Antibody design against a clostridial sporulation protein

The target is a sporulation protein from Clostridia, possibly a single domain of it: MREIVRDTALELELPAYVVYDMPHIELDGDRRILFERHHGILEYNDTRICIAARDTVVCIDGSGLRLCAMNATELSVAGEIESIVFEKRKSGG

The starting antibody Fv follows, numbered sequentially along each chain (H: marks heavy-chain residues, L: light-chain residues, and unprefixed residues are the target's): VH: EVQLVESGGGLVQPGGSLRLSCAASGFTFSRYAMHWVRQAPGKGLEWVGWILADLGFTNYADSVKGRFTISADTSKNTAYLQMNSLRAEDTAVYYCARGDDYDGVILGPNHPFGYWGQGTLVTVSS VL: DIQMTQSPSSLSASVGDRVTITCRASQDIYNDLAWYQQKPGKAPKLLIYSASSLQSGVPSRFSGSGSGTDFTLTISSLQPEDFATYYCQQYDSDPETFGQGTKVEIK

Co-folded model of the target and the binder:
Amino acid sequence: MREIVRDTALELELPAYVVYDMPHIELDGDRRILFERHHGILEYNDTRICIAARDTVVCIDGSGLRLCAMNATELSVAGEIESIVFEKRKSGG
Amino acid sequence: EVQLVESGGGLVQPGGSLRLSCAASGFTFSRYAMHWVRQAPGKGLEWVGWILADLGFTNYADSVKGRFTISADTSKNTAYLQMNSLRAEDTAVYYCARGDDYDGVILGPNHPFGYWGQGTLVTVSS
Amino acid sequence: DIQMTQSPSSLSASVGDRVTITCRASQDIYNDLAWYQQKPGKAPKLLIYSASSLQSGVPSRFSGSGSGTDFTLTISSLQPEDFATYYCQQYDSDPETFGQGTKVEIK
């Protein structure tokens, strides 16, 4: 299903994040991250924030981490960001 | 055992105020998105807003923004809906509901509603 | 805002019938769709989440399908206790929105 949708999207010239439900991530240096298309938060503290997307988990390590804004589609993280790691989301499906 | 119990409904005049409570038991409610959903008599469901108490975020439907405020008292495991400047069209049964993630514990408002309270009726009548 | 349109608004069917209710979103909501059952005087009850996942404790005669904008709830063999109103809901974005409901009446 995902591969078929991806092939169709390339023929229609749609951006990959729209077709594949991938998160859109914007960085403002190492101090702020904006996430679009999140599915919520798996882990939250001042040194580590892990954000779920449909197929991906994005884990942020740093210091002074906090959520600045959140709604159903967007969230933003501020703080001193030391690393950002992308992991495949574990799914039974 | 997860339970949600709404209270505080009643009869109020237009322009008046009323505060509803949603008492949660069997879970720590502040880790979940707690939603308010209303249903006017004989009508469908309308989302009102949500609170994520641990994260300090709220959001509201345009129809109630500026008049309704969702808050929480985590020591009492209770969410509140403060309704001001009430109008006849606010007449409804008001439910609280918990947003649930079925893959694990995920904080956020973008989840289906796995648990609902019994509802409390608010009647705004001139 | 995402509009959710259910069809039909109401239906009558006999016990044992296969019942199909559809829900269309005004924009792509992927699989972020839930189905609820509501009986008179009661709170809604979650039946299906993520478009096709069956909630625990819900009978297997209920199933959901679809993705993107077109979704279907199916009751494979209608039972007397399935008399209720059914709502779809998108939870992809704020404001979360519901369909207008489908009332199922048993003949």
């Amino acid at each position: 299903m995902r591969e078929i949708v991806r092939d169709t999207a390339l023929e229609l010239e749609l951006p990959a994040y729209v077709v594949y439900d991938m998160p859109h991530i914007e960085l403002d240096g190492d101090r702020r991250i904006l996430f679009e298309r999140h599915h919520g938060i798996l882990e939250y503290n001042d040194t580590r924030i892990c954000i779920a997307a449909r197929d991906t988990v994005v884990c942020i390590d740093g210091s002074g981490l906090r959520l600045c804004a959140m709604n159903a589609t967007e969230l933003s993280v501020a703080g001193e960001i030391e690393s950002i790691v992308f992991e495949k989301r574990k799914s039974g499906g | 055992e997860v339970q949600l119990v709404e209270s505080g409904g009643g009869l109020v005049q237009p322009g008046g105020s009323l505060r509803l409570s949603c008492a949660a038991s069997g879970f720590t409610f502040s880790r979940y998105a707690m939603h308010w959903v209303r249903q006017a008599p004989g009508k469908g469901l309308e989302w009102v807003g949500w609170i994520l108490a641990d994260l300090g975020f709220t959001n509201y439907a345009d129809s109630v923004k500026g008049r309704f405020t969702i808050s929480a008292d985590t020591s009492k495991n209770t969410a509140y809906l403060q309704m001001n400047s009430l109008r006849a069209e606010d007449t409804a049964v008001y439910y609280c509901a918990r947003g649930d993630d079925y893959d694990g514990v995920i904080l956020g408002p973008n989840h289906p509603f796995g648990y609902w309270g019994q509802g409390t009726l608010v009647t705004v009548s001139s | 805002d995402i509009q959710m349109t259910q069809s039909p608004s109401s239906l009558s069917a006999s016990v044992g019938d296969r019942v199909t209710i559809t829900c269309r979103a005004s924009q792509d909501i992927y699989n972020d769709l839930a189905w609820y059952q509501q009986k008179p005087g009661k709170a809604p009850k979650l039946l299906i989440y993520s478009a096709s996942s069956l909630q625990s404790g819900v009978p297997s005669r209920f199933s959901g399908s679809g993705s993107g904008t077109d979704f279907t709830l199916t009751i494979s063999s209608l039972q007397p206790e399935d008399f209720a109103t059914y709502y779809c809901q998108q939870y992809d974005s704020d404001p979360e929105t519901f369909g207008q409901g489908t009332k199922v009446e048993i003949k």

All structures and outcomes here are computed predictions, and none has been confirmed by experiment.

Round 1. What happens to binding when the antibody carries H:aspartate 101 to phenylalanine, H:valine 105 to isoleucine, L:aspartate 92 to threonine and L:serine 93 to threonine? Result: Predicted binding stays about level, and the starting design remains the current lead. The larger H:Ile105 settles against Gly40 and Leu42, while H:Phe101 finds no lasting contact and the threonines only graze the target. Neighboring H:Ile106 gains a backbone hydrogen bond to Ile41, but bonds from H:Asn110 to His38 and L:Asn31 to Arg54 disappear. Gains and losses may cancel.

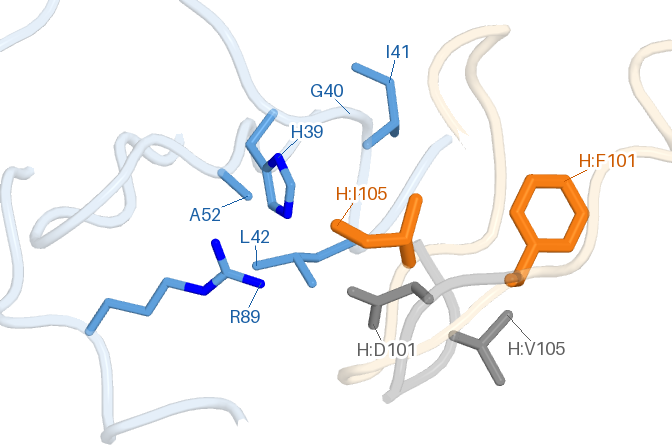
H:valine 105 to isoleucine and H:aspartate 101 to phenylalanine near Gly40, Ile41 and Leu42, with old side chains gray, new ones orange and target residues blue. Each close-up shows one of several predicted models, with close polar atoms joined by dashes; the description keeps to bonds found in a majority of the models.

Round 2. Is the effect of H:proline 109 to asparagine, H:asparagine 110 to alanine, L:asparagine 31 to aspartate and L:aspartate 94 to asparagine positive, negative or null? Result: Negative for predicted affinity, with no reliable pose. In the current lead, H:Pro109 rests on Ala72, H:Asn110 hydrogen-bonds to the backbone of His38 and Ala72, and L:Asn31 bonds to Arg54. Losing proline's rigidity and asparagine's amide could loosen heavy CDR3, though the light-chain swaps may share the blame.

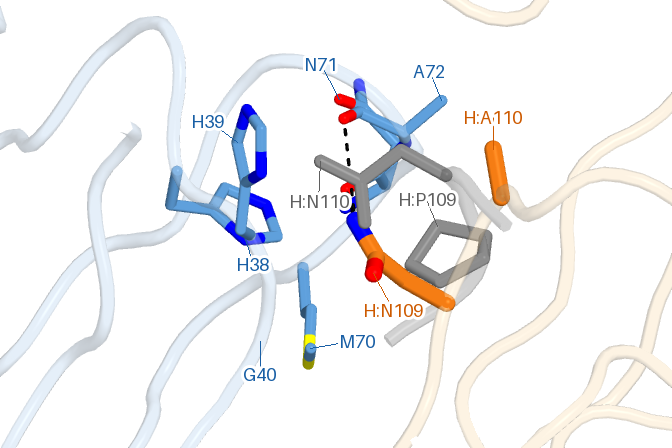
H:proline 109 to asparagine and H:asparagine 110 to alanine near His38, Asn71 and Ala72.

Round 3. Do L:tyrosine 30 to isoleucine, L:aspartate 92 to glycine and L:aspartate 94 to glutamine improve, impair or maintain binding? Result: They are predicted to impair it severely, and the antibody cannot be placed with confidence. L:Tyr30 lies against Arg37 and Arg54 and hydrogen-bonds to Arg37, whereas isoleucine offers neither a flat ring nor a hydroxyl. The aspartates only brush the target, but removing their charge may also matter on this arginine-bearing surface.

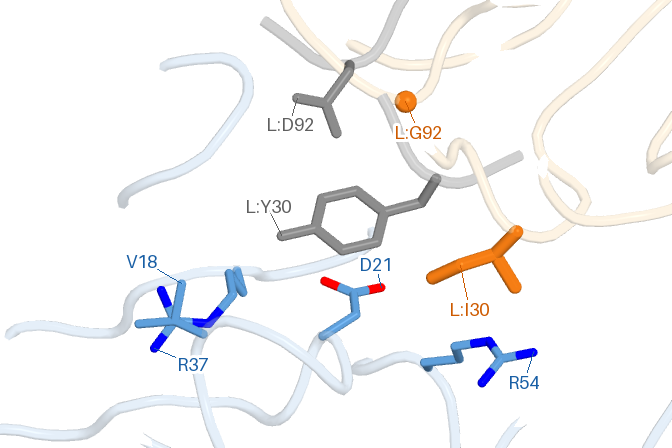
L:tyrosine 30 to isoleucine and L:aspartate 92 to glycine, with Asp21, Arg37 and Arg54.

Round 4. Is the variant with H:leucine 55 to isoleucine and L:glutamate 96 to phenylalanine a weaker or stronger partner? Result: Stronger, by prediction, and it becomes the current lead. L:Glu96 had no stable contact, while L:Phe96 reaches Ala72, whose methyl group plausibly suits a nonpolar ring better than a charge. H:Ile55 keeps Tyr44 but lets go of Leu67. The heavy CDR3 gains and lost hydrogen bonds echo round 1, so they probably do not explain the improvement alone.

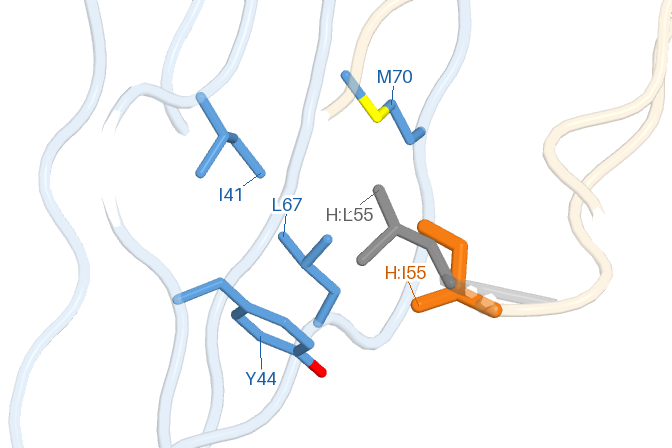
H:leucine 55 to isoleucine beside Tyr44 and Leu67.

Round 5. What becomes of binding with H:tryptophan 50 to valine, H:asparagine 59 to glutamine, H:aspartate 103 to tyrosine and L:aspartate 94 to phenylalanine? Result: Predicted binding deteriorates sharply, leaving no trustworthy pose. Valine is much smaller than the H:Trp50 ring that meets Asn71, and tyrosine cannot reproduce the salt bridge from H:Asp103 to Arg89. L:Phe94 also puts bulk where aspartate touched Ala72. Any of these could contribute.

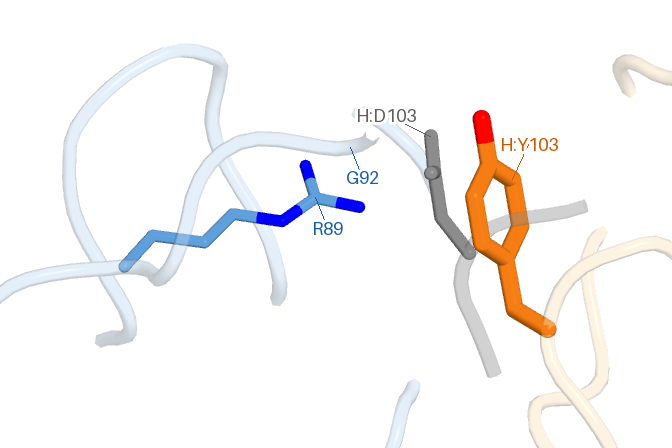
H:aspartate 103 to tyrosine near Arg89 and Gly92, with the variant laid onto the earlier design's pose.

Round 6. Do H:asparagine 59 to phenylalanine and H:leucine 107 to tyrosine have a positive, negative or null effect on affinity? Result: Negative, as modelled. H:Phe59 presses on Asn71, which asparagine only skimmed. H:Tyr107 keeps the backbone bond and packing with Ile41 but loses Tyr44. H:Ile106 also leaves Glu43, and L:Tyr30 loses a hydrogen bond it makes to Asp21 in the current lead. The new contact apparently fails to repay these losses.

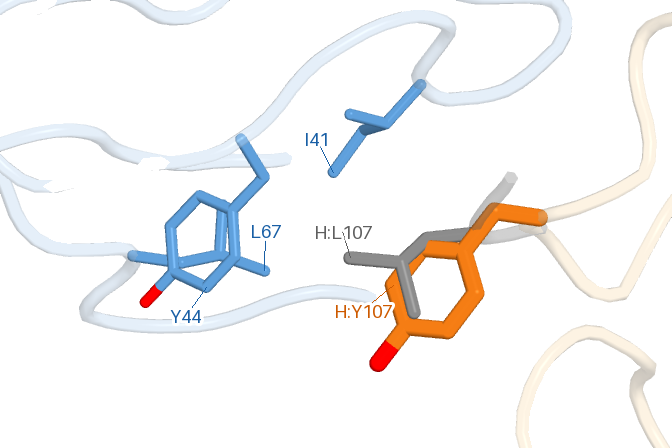
H:leucine 107 to tyrosine with Ile41, Tyr44 and Leu67.

Round 7. Will H:phenylalanine 57 to leucine, H:valine 105 to leucine and H:asparagine 110 to phenylalanine improve, impair or maintain binding? Result: A large impairment is predicted, with no credible pose. H:Phe57 spreads across the strand from Leu67 to Met70, which leucine may cover less well. Phenylalanine at H:110 has no side-chain group to bond with the Ala72 backbone. The part played by H:Leu105, replacing a valine that touches Gly40, cannot be separated out.

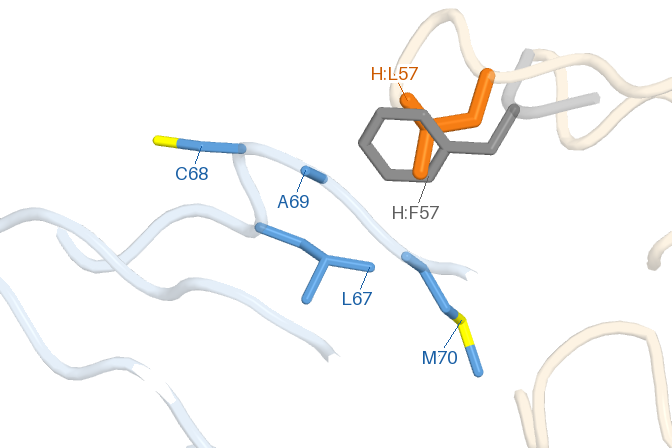
H:phenylalanine 57 to leucine over Leu67, Cys68, Ala69 and Met70.

Round 8. Do H:tryptophan 50 to threonine, H:isoleucine 106 to valine, H:leucine 107 to tyrosine and L:tyrosine 30 to glutamine make a weaker or stronger partner? Result: Far weaker, the prediction suggests, and the pose is uncertain. The swaps remove rings that meet Asn71 (H:Trp50) and Asp21 and Arg54 (L:Tyr30). They also alter the residues whose backbones bond to Ile41, shortening the one that covers Leu42 and Glu43. Several supports may be weakening together.

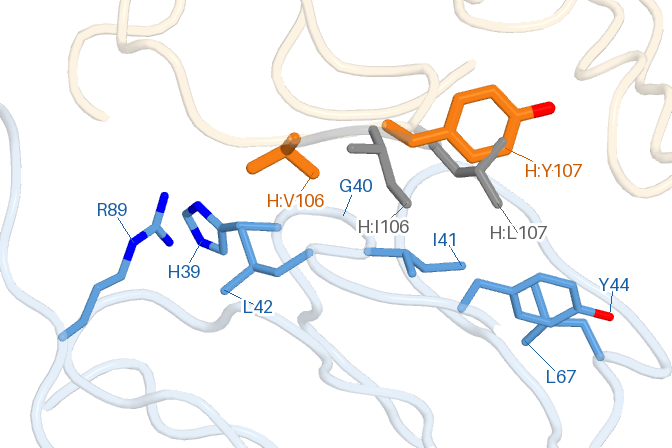
H:leucine 107 to tyrosine and H:isoleucine 106 to valine near Ile41, Leu42 and Tyr44.

Round 9. How does binding respond to H:aspartate 103 to glutamate, H:valine 105 to leucine, H:glycine 108 to alanine and L:aspartate 94 to glutamate? Result: Predicted binding improves, and this becomes the current lead. Each swap adds a carbon without changing charge. H:Glu103 keeps the Arg89 salt bridge, H:Leu105 moves from Gly40 to the nonpolar Leu42, and H:Ala108 grazes His39 and Gly40. L:Glu94 adds packing on Asn71 and a hydrogen bond to the Ala72 backbone. H:Asn110 regains its His38 bond, although H:Ile106 loses packing and H:Leu107 its backbone bond. Extra reach plausibly helps, but no single swap can claim the gain.

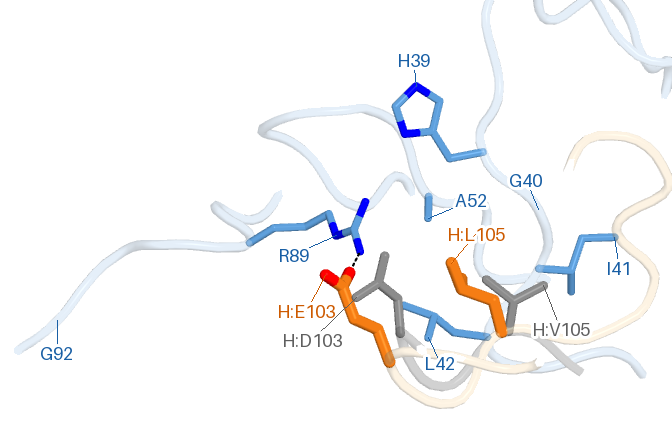
H:valine 105 to leucine and H:aspartate 103 to glutamate, with Gly40, Leu42 and Arg89.

Round 10. Is the effect of H:phenylalanine 57 to tryptophan, H:asparagine 110 to tyrosine and L:glutamate 94 to arginine positive, negative or null? Result: Strongly negative in the prediction, which yields no dependable pose. H:Asn110 and L:Glu94 both bond to the Ala72 backbone, so bulkier replacements, one reversing the charge, may crowd that loop. Tryptophan could also be too large for phenylalanine's place on the Leu67 to Met70 strand.

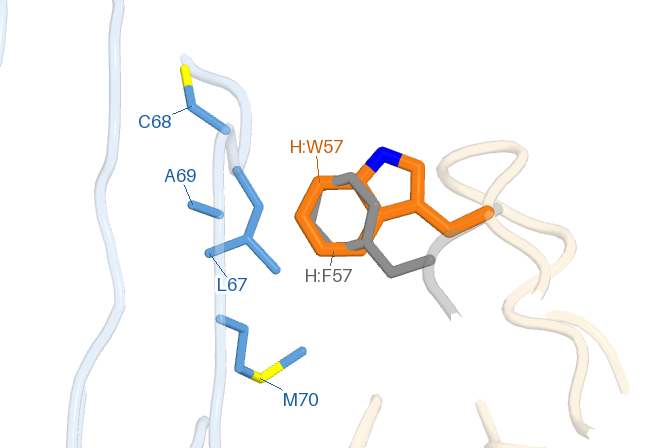
H:phenylalanine 57 to tryptophan beside Leu67, Cys68, Ala69 and Met70.

Round 11. Should H:phenylalanine 57 to isoleucine and H:leucine 107 to tyrosine improve, impair or maintain binding? Result: They are expected to impair it. H:Ile57 still meets Ala69 and Met70 but no longer reaches Leu67 or Cys68, while H:Tyr107 keeps leucine's contacts with Ile41 and Tyr44. The lost coverage at H:57 is therefore the likelier cause.

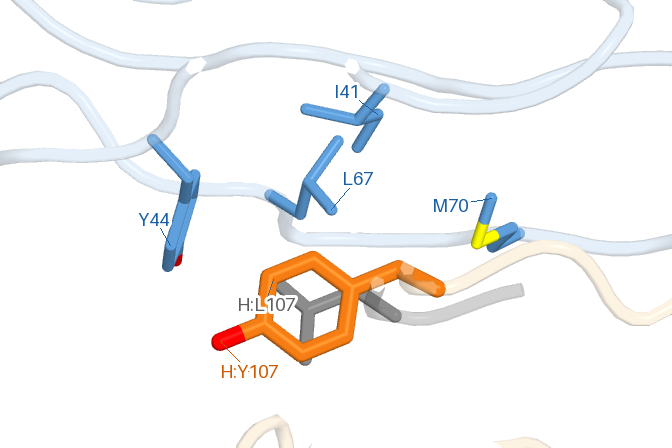
H:leucine 107 to tyrosine near Ile41, Tyr44 and Met70.

Round 12. Is the variant with H:histidine 111 to methionine and L:aspartate 32 to glycine a weaker or stronger partner? Result: Weaker, according to the prediction. H:His111 hydrogen-bonds to the His39 backbone, and methionine makes no persistent contact in its place. L:Asp32 has no steady partner in the current lead, but it paired with Arg54 in the starting design, so its removal may matter too. H:Leu105 picks up Gly40, apparently too little to compensate.

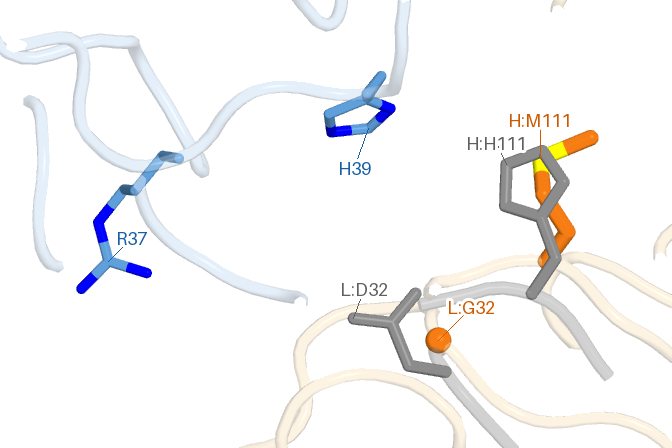
H:histidine 111 to methionine and L:aspartate 32 to glycine, with Arg37 and His39.

Round 13. What happens to binding with H:phenylalanine 29 to serine, H:glutamate 103 to aspartate, H:leucine 105 to glycine and H:isoleucine 106 to glutamate? Result: Predicted binding falls steeply, and the pose shifts. H:Asp103 leaves Arg89, H:Gly105 loses Leu42, and the backbone of H:Glu106 bonds to Met70 instead of Ile41. Aspartate reached Arg89 in earlier designs, so stripping the nonpolar side chains at H:105 and H:106 is a more plausible cause. H:29 has no steady target contact either way, though serine might disturb its loop's fold.

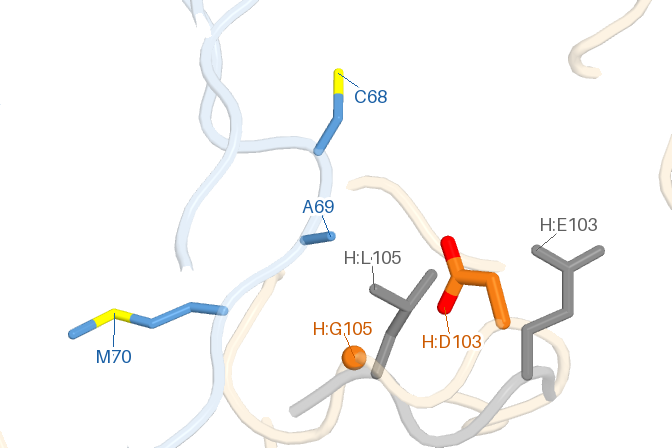
H:leucine 105 to glycine and H:glutamate 103 to aspartate near Cys68, Ala69 and Met70, with the old binder laid onto the new pose.

Round 14. Do H:leucine 107 to isoleucine and H:asparagine 110 to valine affect affinity positively, negatively or not at all? Result: Very negatively, as computed, with no convincing pose. Valine lacks the amide that suits the His38 and Ala72 backbone, and isoleucine may fit Ile41 and Tyr44 differently. Both branch close to the main chain, which could strain the loop.

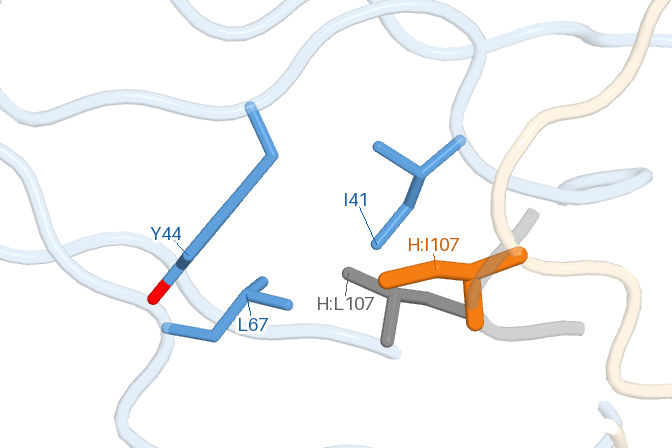
H:leucine 107 to isoleucine with Ile41, Tyr44 and Leu67.

Round 15. Will H:aspartate 101 to asparagine, H:leucine 107 to tyrosine and L:glutamine 55 to glutamate improve, impair or maintain binding? Result: They are predicted to improve it, and the variant becomes the current lead. H:Tyr107 holds Ile41 and Tyr44 and restores the backbone bond to Ile41. H:Leu105 adds Gly40 and H:Ile106 recovers Leu42 and Glu43, while H:Ile55 slips off Leu67. The other swaps make no steady target contact, so any effect they have is probably indirect. Tyrosine also featured in the setbacks of rounds 6, 8 and 11, so its value seems to depend on the accompanying swaps.

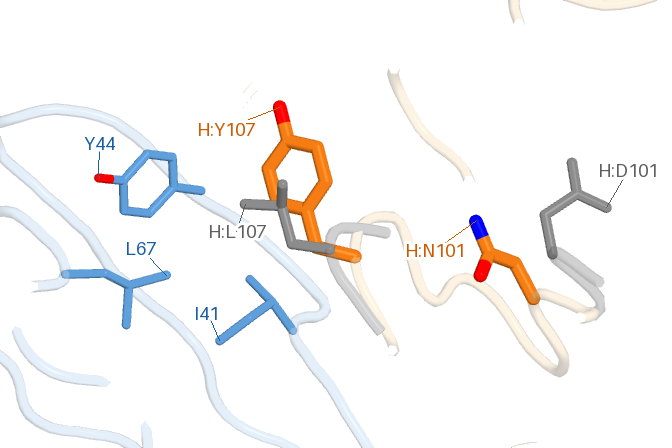
H:leucine 107 to tyrosine and H:aspartate 101 to asparagine, with Ile41, Tyr44 and Leu67.

The best design carries the swaps of rounds 4, 9 and 15, has a confidently modelled interface, and is predicted to bind far better than the start: VH: EVQLVESGGGLVQPGGSLRLSCAASGFTFSRYAMHWVRQAPGKGLEWVGWILADIGFTNYADSVKGRFTISADTSKNTAYLQMNSLRAEDTAVYYCARGDNYEGLIYAPNHPFGYWGQGTLVTVSS VL: DIQMTQSPSSLSASVGDRVTITCRASQDIYNDLAWYQQKPGKAPKLLIYSASSLESGVPSRFSGSGSGTDFTLTISSLQPEDFATYYCQQYDSEPFTFGQGTKVEIK

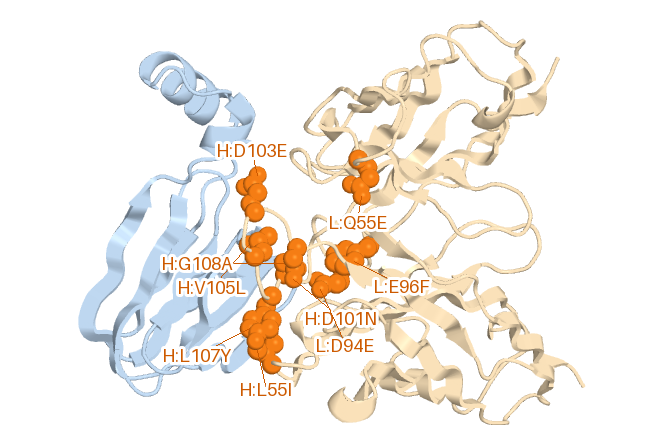
The final complex, with the target pale blue, the binder pale orange and side chains that differ from the start as orange spheres.

What does this target want? The predictions favor large nonpolar or aromatic side chains at H:105 to H:107, covering Gly40 to Tyr44 while the backbone bonds to Ile41. They favor phenylalanine at H:57 across Leu67 to Met70, with H:Ile55 on Tyr44. Target backbone calls for polar partners: H:Asn110 for His38 and Ala72, H:His111 for His39, and L:Glu94 for Ala72, with L:Phe96 packed nearby. The arginines suit acidic or polar groups, with L:Asp28 at Arg2 and L:Asn31 and L:Asp32 at Arg54.

The predictions argue against glycine or charge in the nonpolar tip of heavy CDR3, against replacing H:Phe57, H:Asn110 or H:His111, and against removing the rings of H:Trp50 and L:Tyr30. Because every round combines swaps, these preferences remain inferences about individual positions.